# Reshaping an antibody against a dehydratase

The binder covers a patch of hydroxymyristoyl-ACP dehydratase from Desulfosarcina where helices, strands and loops meet. Aliphatic and aromatic side chains share this surface with several charged ones.

Target sequence: MWYEMKIRTMPDSTDRVAEATIAPDSPWFDGHFPNQPVLPGIAQLEMVFDLIRRYASRPLRIAEVSRVRFKRMIVPEDRVTIVATPRPANANVYTFRLEKADGLVTTGTMTVETTTEETDN

Starting antibody Fv: VH: QVQLQESGPGLVKPSETLSLTCTVSGYSITSTDLLGWIRQPPGKGLEWIGSIFVGTLAFYNPSLKTRVTISVDTSKNQFSLKLSSVTAADTAVYYCARLTLGGGPYGLSLESAIDIWGQGTMVTVSS VL: QSALTQPPSASGSPGQSVTISCTGTSSDVGLLDYVSWYQQHPGKAPKLMIYEVSKRPSGVPDRFSGSKSGNTASLTVSGLQAEDEADYYCSSNDRVMYIVFGGGTKLTVL

Predicted starting complex, target first:
């Protein structure tokens, strides 16, 4: 298991929210960095996409990612909250953020689209 | 030493699907590799097609819309390109590639460079 | 406007220095923070010459150097040799994970 994600139900909100923890032995820390494990930016984007597609009834792909701002590092054992909010005018466009106890970690925008592709394997 | 080699049909009919495979040798594809495809029409410049972070995260050139799919088969140490509904504009040399993410503070950059290129394979779209 | 612009050609005599430019738009602050440069001989795959603006991979001679100032990155080839005759492409990310190439510069060694 690379990380554990627990979905949080948000009544009366379109926000999709989850909590995640990343174990010290996660493969995402391989090569990032000797004596200073830090979760890569690409792994953060994968967690956001996992949250968004968890609610999808059809397979999705990423159409665009934009306005990504990394403000804080994520290190092993951090408890991270992931929030993805669909835009009212276009439900395929999500603003997202990652947070931990001491504040905002990352913000950005992810646009998704449906796909008919066969998955690998 | 690491090598990438493209394979697939050199001739594809219009409206059909272009399908290429890249075979990786010299190391085993891992779940943390960033792999991609680039093409070059004859006498023209380079165009990025897409990249995949081995796991499930793929990014594609918007100019190709949903026609493009990249996938990985770790059991064969291969990754592939499918480009549907081809036209003459898709005639090009196709390169597979391995990418590295740039430095940036503690690996938080999403910038990339192409550190290993395949030899390239010419694909002609013609009836 | 969001593309990288290169001159279509450059030339120099053996032993001289040539600089190839790669210009982004002024609205692309940071676009050139991670510029890479590729050399391509006719009929061959491109080869990475410079990454992260100014770093050389192992095996690339130090007569190839990279820099940037403002919205322009530069590749300088000093001590020109006949084998430096090739096409040169700059590259960076236009958007997150999206790679963009300049149009290429044909370097002729006179």

All structures and changes in binding described here come from calculation, not experiment. H: and L: mark the binder's heavy and light chains, each numbered sequentially, and residues without a prefix belong to the target. Each mutant is made from, and compared with, the best design so far, called the parent.

## Mutant 1

What follows from swapping Y to R at position H:60 and L to F at H:101?

Result: Computed binding goes down, and the parent is kept. H:Y60 lies against R61. The arginine keeps that contact, hydrogen bonds to the I62 backbone and forms a salt bridge with D120, but it also puts two positive charges close together. H:F101 retains I42 and adds H32, while H:F59 loses I62 and H:T56 loses its hydrogen bond to R53. Repulsion from R61 may outweigh the gains, though neither swap is tested alone.

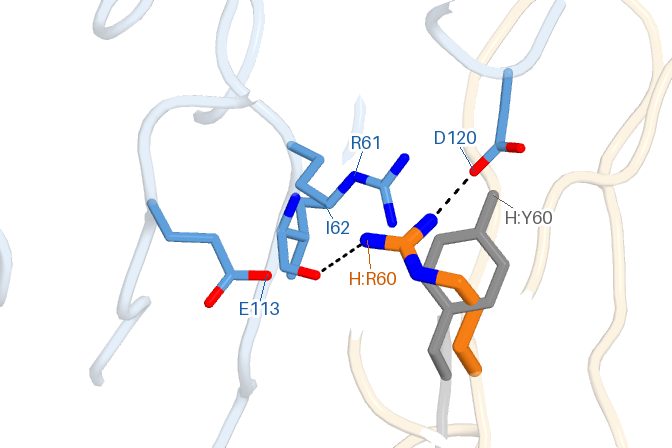
Y to R at H:60 near R61, I62 and D120, with the old side chain gray, the new one orange and target residues blue. Here and below, any dashes link polar atoms that lie close in one sampled model; the description keeps to bonds found in a majority of the models.

## Mutant 2

How does binding respond to L to D at position H:110 with Y to L at L:98?

Result: The pair is strongly disfavored by the calculation and is dropped. In the parent, H:L110 sits among G41, I42, L45 and F70, and L:Y98 hydrogen bonds to the A63 backbone. The mutant cannot be placed reliably, so its contacts are unknown. Aspartate probably pays dearly for leaving water to enter such a nonpolar site, and leucine has no hydroxyl to offer A63.

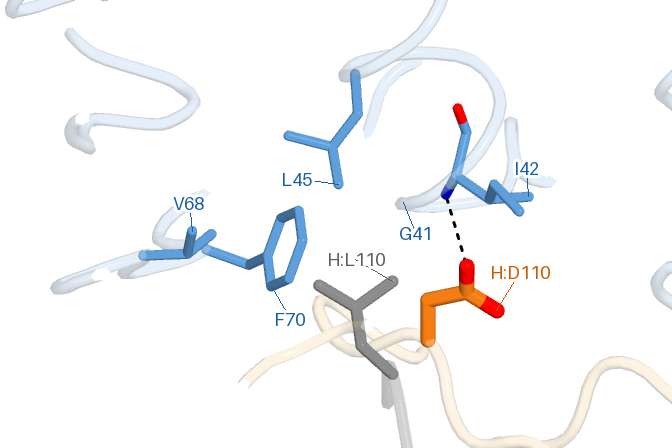
L to D at H:110, with G41, I42, L45 and F70.

## Mutant 3

Suppose the swaps are T to I at position H:32, F to M at H:53, F to K at H:59 and Y to S at H:106. What happens?

Result: The modelled interaction gets much weaker, so the parent stays. Originally H:T32 touches P27, both phenylalanines meet I42, and H:Y106 spans F33, Q36, V38 and M73. No dependable structure emerges for the mutant. Removing three rings and bringing a charge toward I42 and I62 plausibly undoes much of the hydrophobic contact.

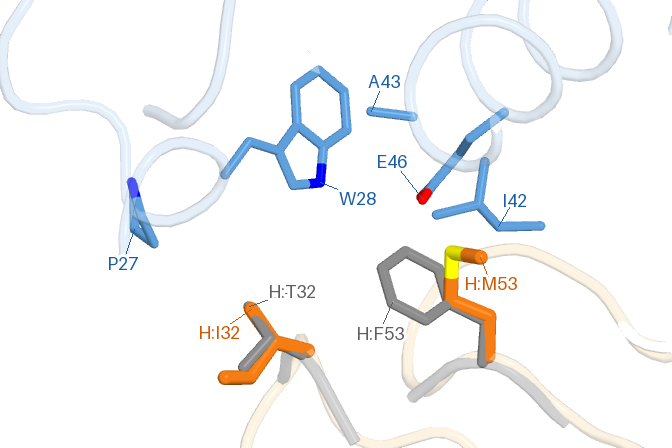
T to I at H:32 and F to M at H:53, laid onto the parent's pose near P27, W28 and I42.

## Mutant 4

What is the effect of F to Y at positions H:53 and H:59, T to D at H:56 and R to H at L:95?

Result: This set is predicted to weaken binding greatly and is discarded. Its geometry is uncertain. Both parent rings rest against I42, where added hydroxyls might lack partners. The swaps also replace H:T56, which hydrogen bonds to R53, and L:R95, which grazes E64, so the tyrosines cannot be singled out.

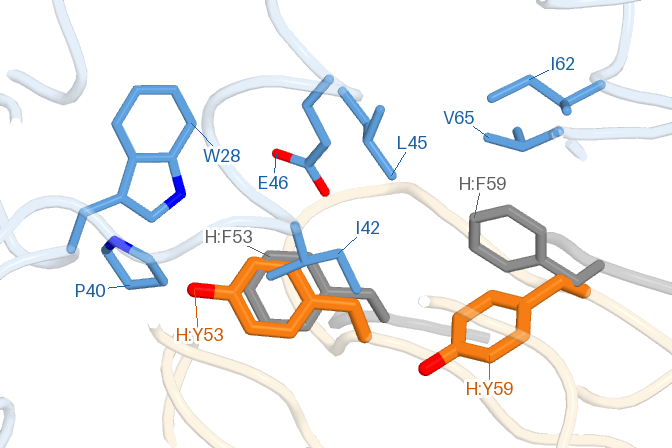
F to Y at H:53 and H:59, with W28, I42, L45 and I62.

## Mutant 5

Consider F to R at position H:59, Y to S at H:60, L to M at H:101 and R to Y at L:95. Which way does binding move?

Result: Computed binding falls sharply, leaving the parent in place. The old residues meet I42 and I62 (H:F59), R61 (H:Y60), I42 (H:L101) and, faintly, E64 (L:R95). The new contacts cannot be assigned, but an arginine facing two isoleucines is a likely liability.

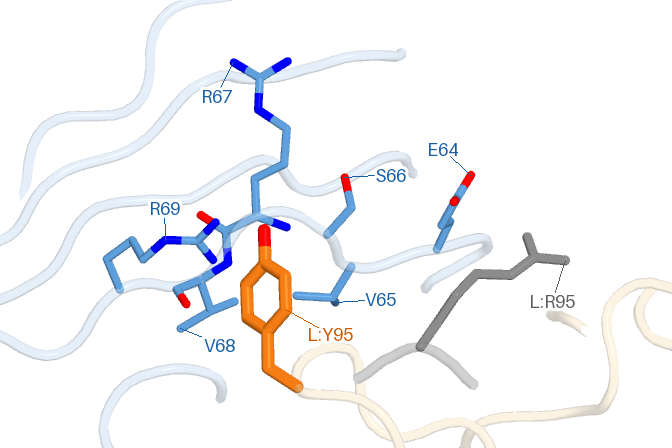
R to Y at L:95, laid onto the parent's pose beside the target stretch from E64 to R69.

## Mutant 6

What comes of S to Y at position H:31, G to H at H:103, Y to F at H:106 and R to K at L:95?

Result: The modelled interaction gets stronger, and all four swaps pass into the new parent. H:Y31 keeps the serine's contact with W2 and reaches far enough to hydrogen bond to W28. H:F106 retains M73 but trades F33, Q36 and V38 for F70, K71 and R72. L:K95 settles against the oppositely charged E64, while H:H103 finds no lasting partner.

Elsewhere, L:V96 gains a backbone hydrogen bond with V65, and H:T56 loses its bond to R53. The new polar contacts may explain the gain, but no single swap can take the credit.

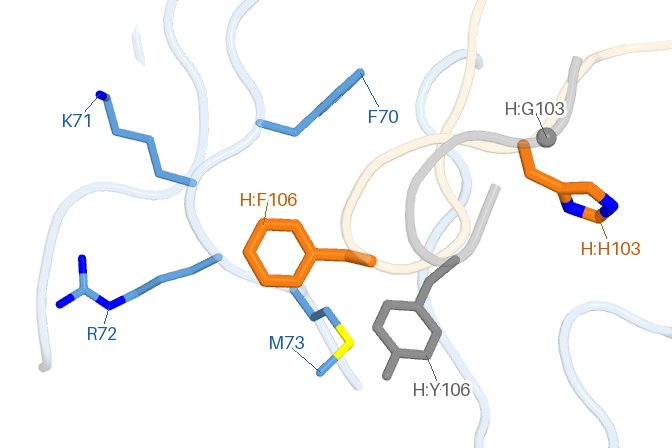
Y to F at H:106 and G to H at H:103, with the old binder laid onto the new pose and F70, K71, R72 and M73 drawn.

## Mutant 7

How does the design fare with F to G at position H:53, L to V at H:57, Y to W at H:60 and L to Y at H:110?

Result: The calculation heavily disfavors it, and the parent stands. H:L57 normally reaches I42, L45, E46, F49 and I62, with H:F53 and H:L110 also meeting I42. Without a trustworthy pose, one can only infer that glycine and valine leave gaps while tyrosine crowds a site suited to leucine.

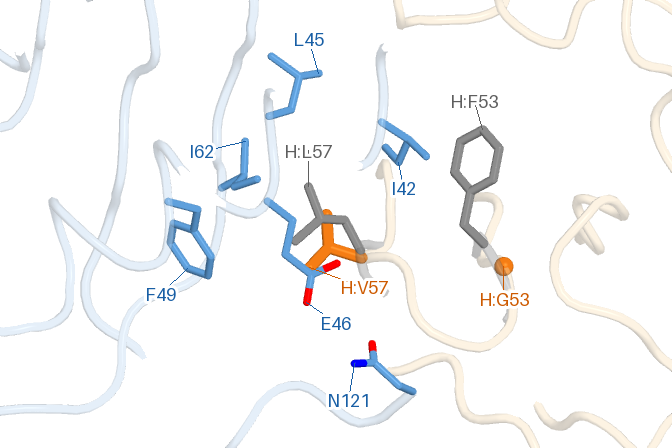
L to V at H:57 and F to G at H:53, laid onto the parent's pose near I42, L45, F49 and I62.

## Mutant 8

What do F to E at position H:53 and Y to R at L:98 do?

Result: They are predicted to weaken binding severely, and neither is kept. The mutant's placement is unresolved. In this parent L:Y98 has no persistent target contact, so suspicion falls mainly on exchanging the ring beside I42 for a carboxylate.

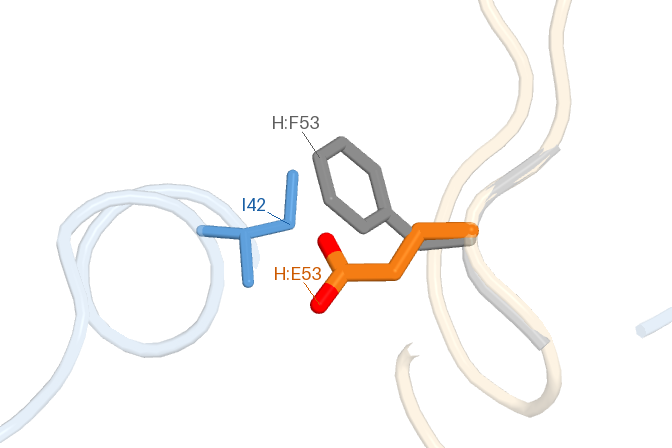
F to E at H:53, laid onto the parent's pose beside I42.

## Mutant 9

What changes with A to G at position H:58 and G to L at H:107?

Result: The modelled interaction gets weaker, and the parent is retained. H:G107 only brushes H32 and F33, whereas leucine leans on F33. H:G58 gains a faint contact with I62. However, neighboring H:F106 loses F70 and K71. The loop may depend on glycine's flexibility, but with other contacts gained too, the cause is unclear.

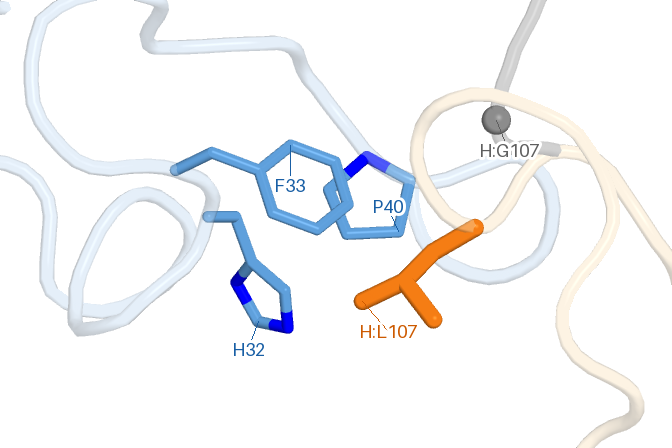
G to L at H:107 near H32, F33 and P40, with the old binder laid onto the new pose.

## Mutant 10

Take I to P at position H:52, L to Y at H:57, Y to W at H:60 and Y to V at L:98. What is expected?

Result: Computed binding drops steeply, and the swaps are set aside. Neither H:I52 nor L:Y98 consistently touches the target in the parent, and the mutant has no reliable pose. Proline could distort CDR-H2, and tyrosine may not fit the leucine's place among I42, F49 and I62.

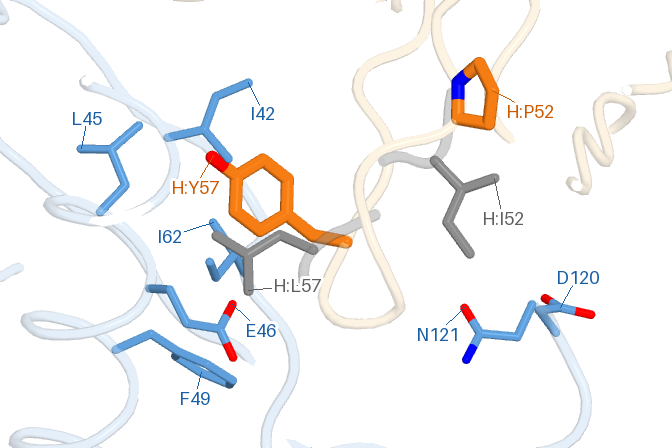
L to Y at H:57 and I to P at H:52, with I42, E46, F49 and I62.

## Mutant 11

How do F to V at position H:59 and L to A at H:108 affect binding?

Result: The modelled interaction becomes far weaker, so the parent continues. H:V59 loses the phenylalanine's contacts with I42 and I62, and H:A108 keeps F70 but loses P40. Both replacements are still nonpolar, which suggests that reach matters at one or both sites.

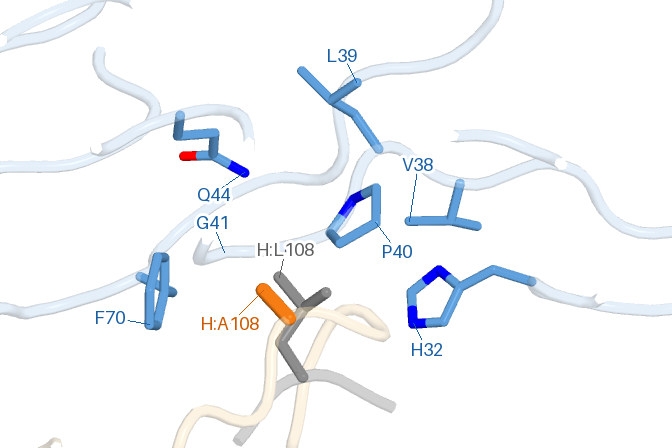
L to A at H:108, with V38, P40 and F70.

## Mutant 12

What about Y to W at position H:60, F to K at H:106, K to S at L:95 and Y to I at L:98?

Result: The combination is strongly disfavored by the calculation and goes no further. H:W60 still lies against R61, and L:I98 skims A63. H:K106 keeps only M73 from the stretch F70 to M73, perhaps because K71 and R72 repel it. L:S95 scarcely reaches E64 and has no charge to complement it.

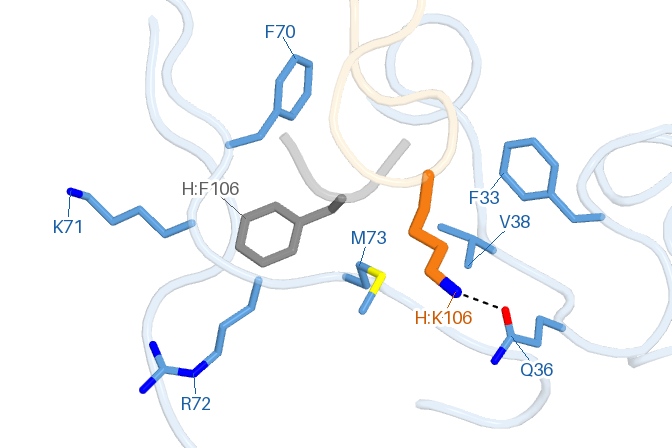
F to K at H:106, with F70, K71, R72 and M73.

## Mutant 13

Where do Y to W at position H:31, F to I at H:59, F to M at H:106 and L to V at H:108 lead?

Result: Computed binding goes down a long way, and the parent is unchanged. H:W31 lacks the hydrogen bond to W28, H:I59 loses I42, H:M106 loses F70 and M73, and H:V108 loses P40. L:V96 also parts from V65. Despite some gains elsewhere, these chemically mild swaps seem to add up to a poorer fit.

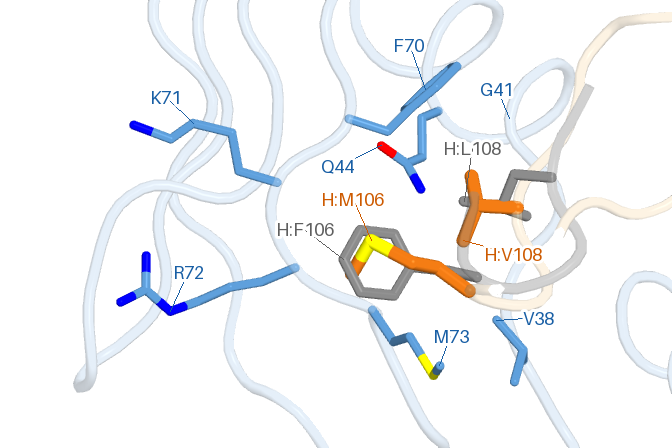
L to V at H:108 and F to M at H:106, with F70, K71, R72 and M73.

## Mutant 14

What follows from G to S at position H:55 and A to T at H:113?

Result: The pair is predicted to strengthen binding, and this mutant becomes the parent. Glycine only grazes E46 and N121, whereas serine, with its small hydroxyl side chain, hydrogen bonds to E46. H:Y31 adds a hydrogen bond to W2 and contact with P27, and H:T32 reaches W28, although H:L57 loses L45 and H:F106 loses F70. Position H:113 has no stable target contact before or after, so serine is the likelier contributor, though threonine could act indirectly.

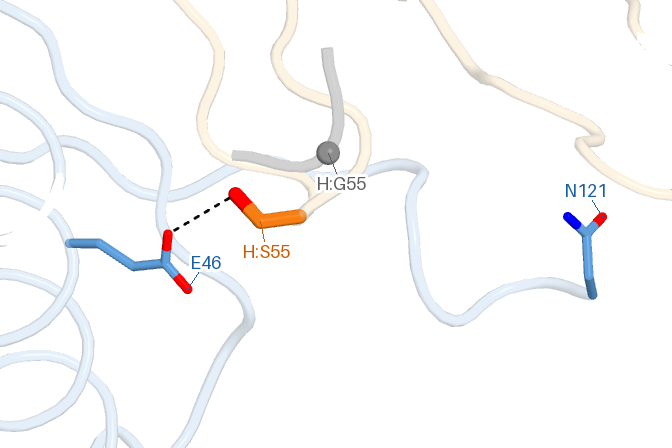
G to S at H:55, with E46 and N121.

## Mutant 15

How does binding respond to Y to Q at position H:31, L to D at H:110, K to F at L:95 and V to L at L:96?

Result: The modelled interaction weakens greatly, and the parent stays. By now H:Y31 hydrogen bonds to W2 and E46, L:K95 forms a salt bridge with E64, and L:V96 touches V65. The new arrangement is uncertain, but phenylalanine cannot keep that salt bridge. As in mutant 2, aspartate at H:110 probably suits its nonpolar surroundings poorly.

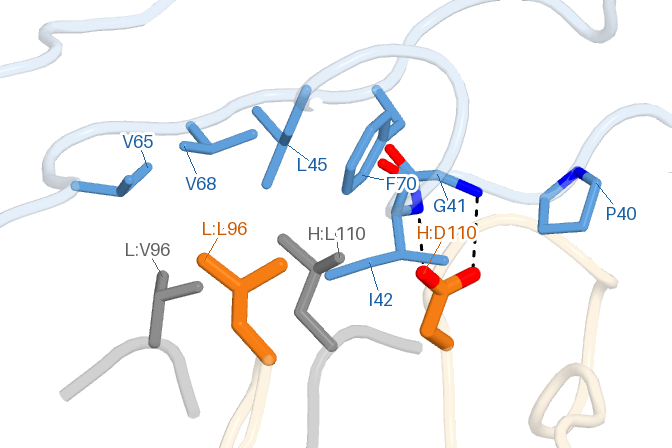
L to D at H:110 and V to L at L:96, with I42, L45, V65 and F70.

## Mutant 16

What is the effect of S to Y at position H:55 and M to E at L:97?

Result: Computed binding falls substantially, and neither swap is adopted. H:Y55 touches W2 but gives up the hydrogen bond to E46, and H:Y31 loses its own bond to W2. L:E97 loses the methionine's contact with I42. Bulk at the first site and charge at the second may both contribute.

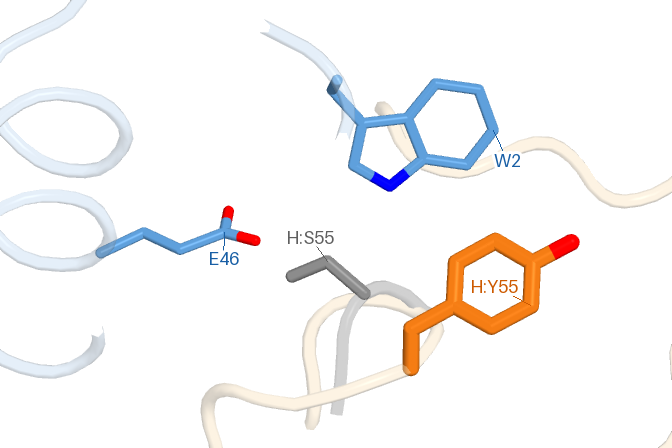
S to Y at H:55, with W2 and E46.

## What this target wants

The best design is mutant 14, which includes the swaps of mutant 6 and is predicted to bind far more strongly than the starting antibody.

Final sequence: VH: QVQLQESGPGLVKPSETLSLTCTVSGYSITYTDLLGWIRQPPGKGLEWIGSIFVSTLAFYNPSLKTRVTISVDTSKNQFSLKLSSVTAADTAVYYCARLTLGHGPFGLSLESTIDIWGQGTMVTVSS VL: QSALTQPPSASGSPGQSVTISCTGTSSDVGLLDYVSWYQQHPGKAPKLMIYEVSKRPSGVPDRFSGSKSGNTASLTVSGLQAEDEADYYCSSNDKVMYIVFGGGTKLTVL

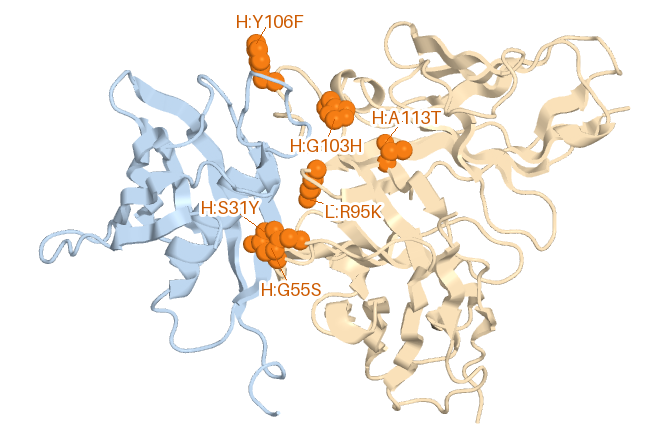
The final complex, with the target pale blue, the binder pale orange and side chains that differ from the start as orange spheres.

The predictions favor a hydrophobic cluster around I42, built from phenylalanines at H:53 and H:59, leucines at H:57, H:101 and H:110, and methionine at L:97. H:L108 and H:F106 extend that cover to F70 and M73.

Around the cluster they favor matched polar groups: tyrosine at H:31 for W2, W28 and E46, a small hydrogen bonding residue at H:55 for E46, and lysine at L:95 for E64. Tyrosines remain at H:60, against R61, and at L:98, bonded to the A63 backbone.

Because the swaps always come in groups, each preference is an inference. Together, the predictions argue against putting charge near I42, shortening or enlarging the cluster's side chains, adding bulk at H:55, and placing positive residues beside R61, K71 or R72.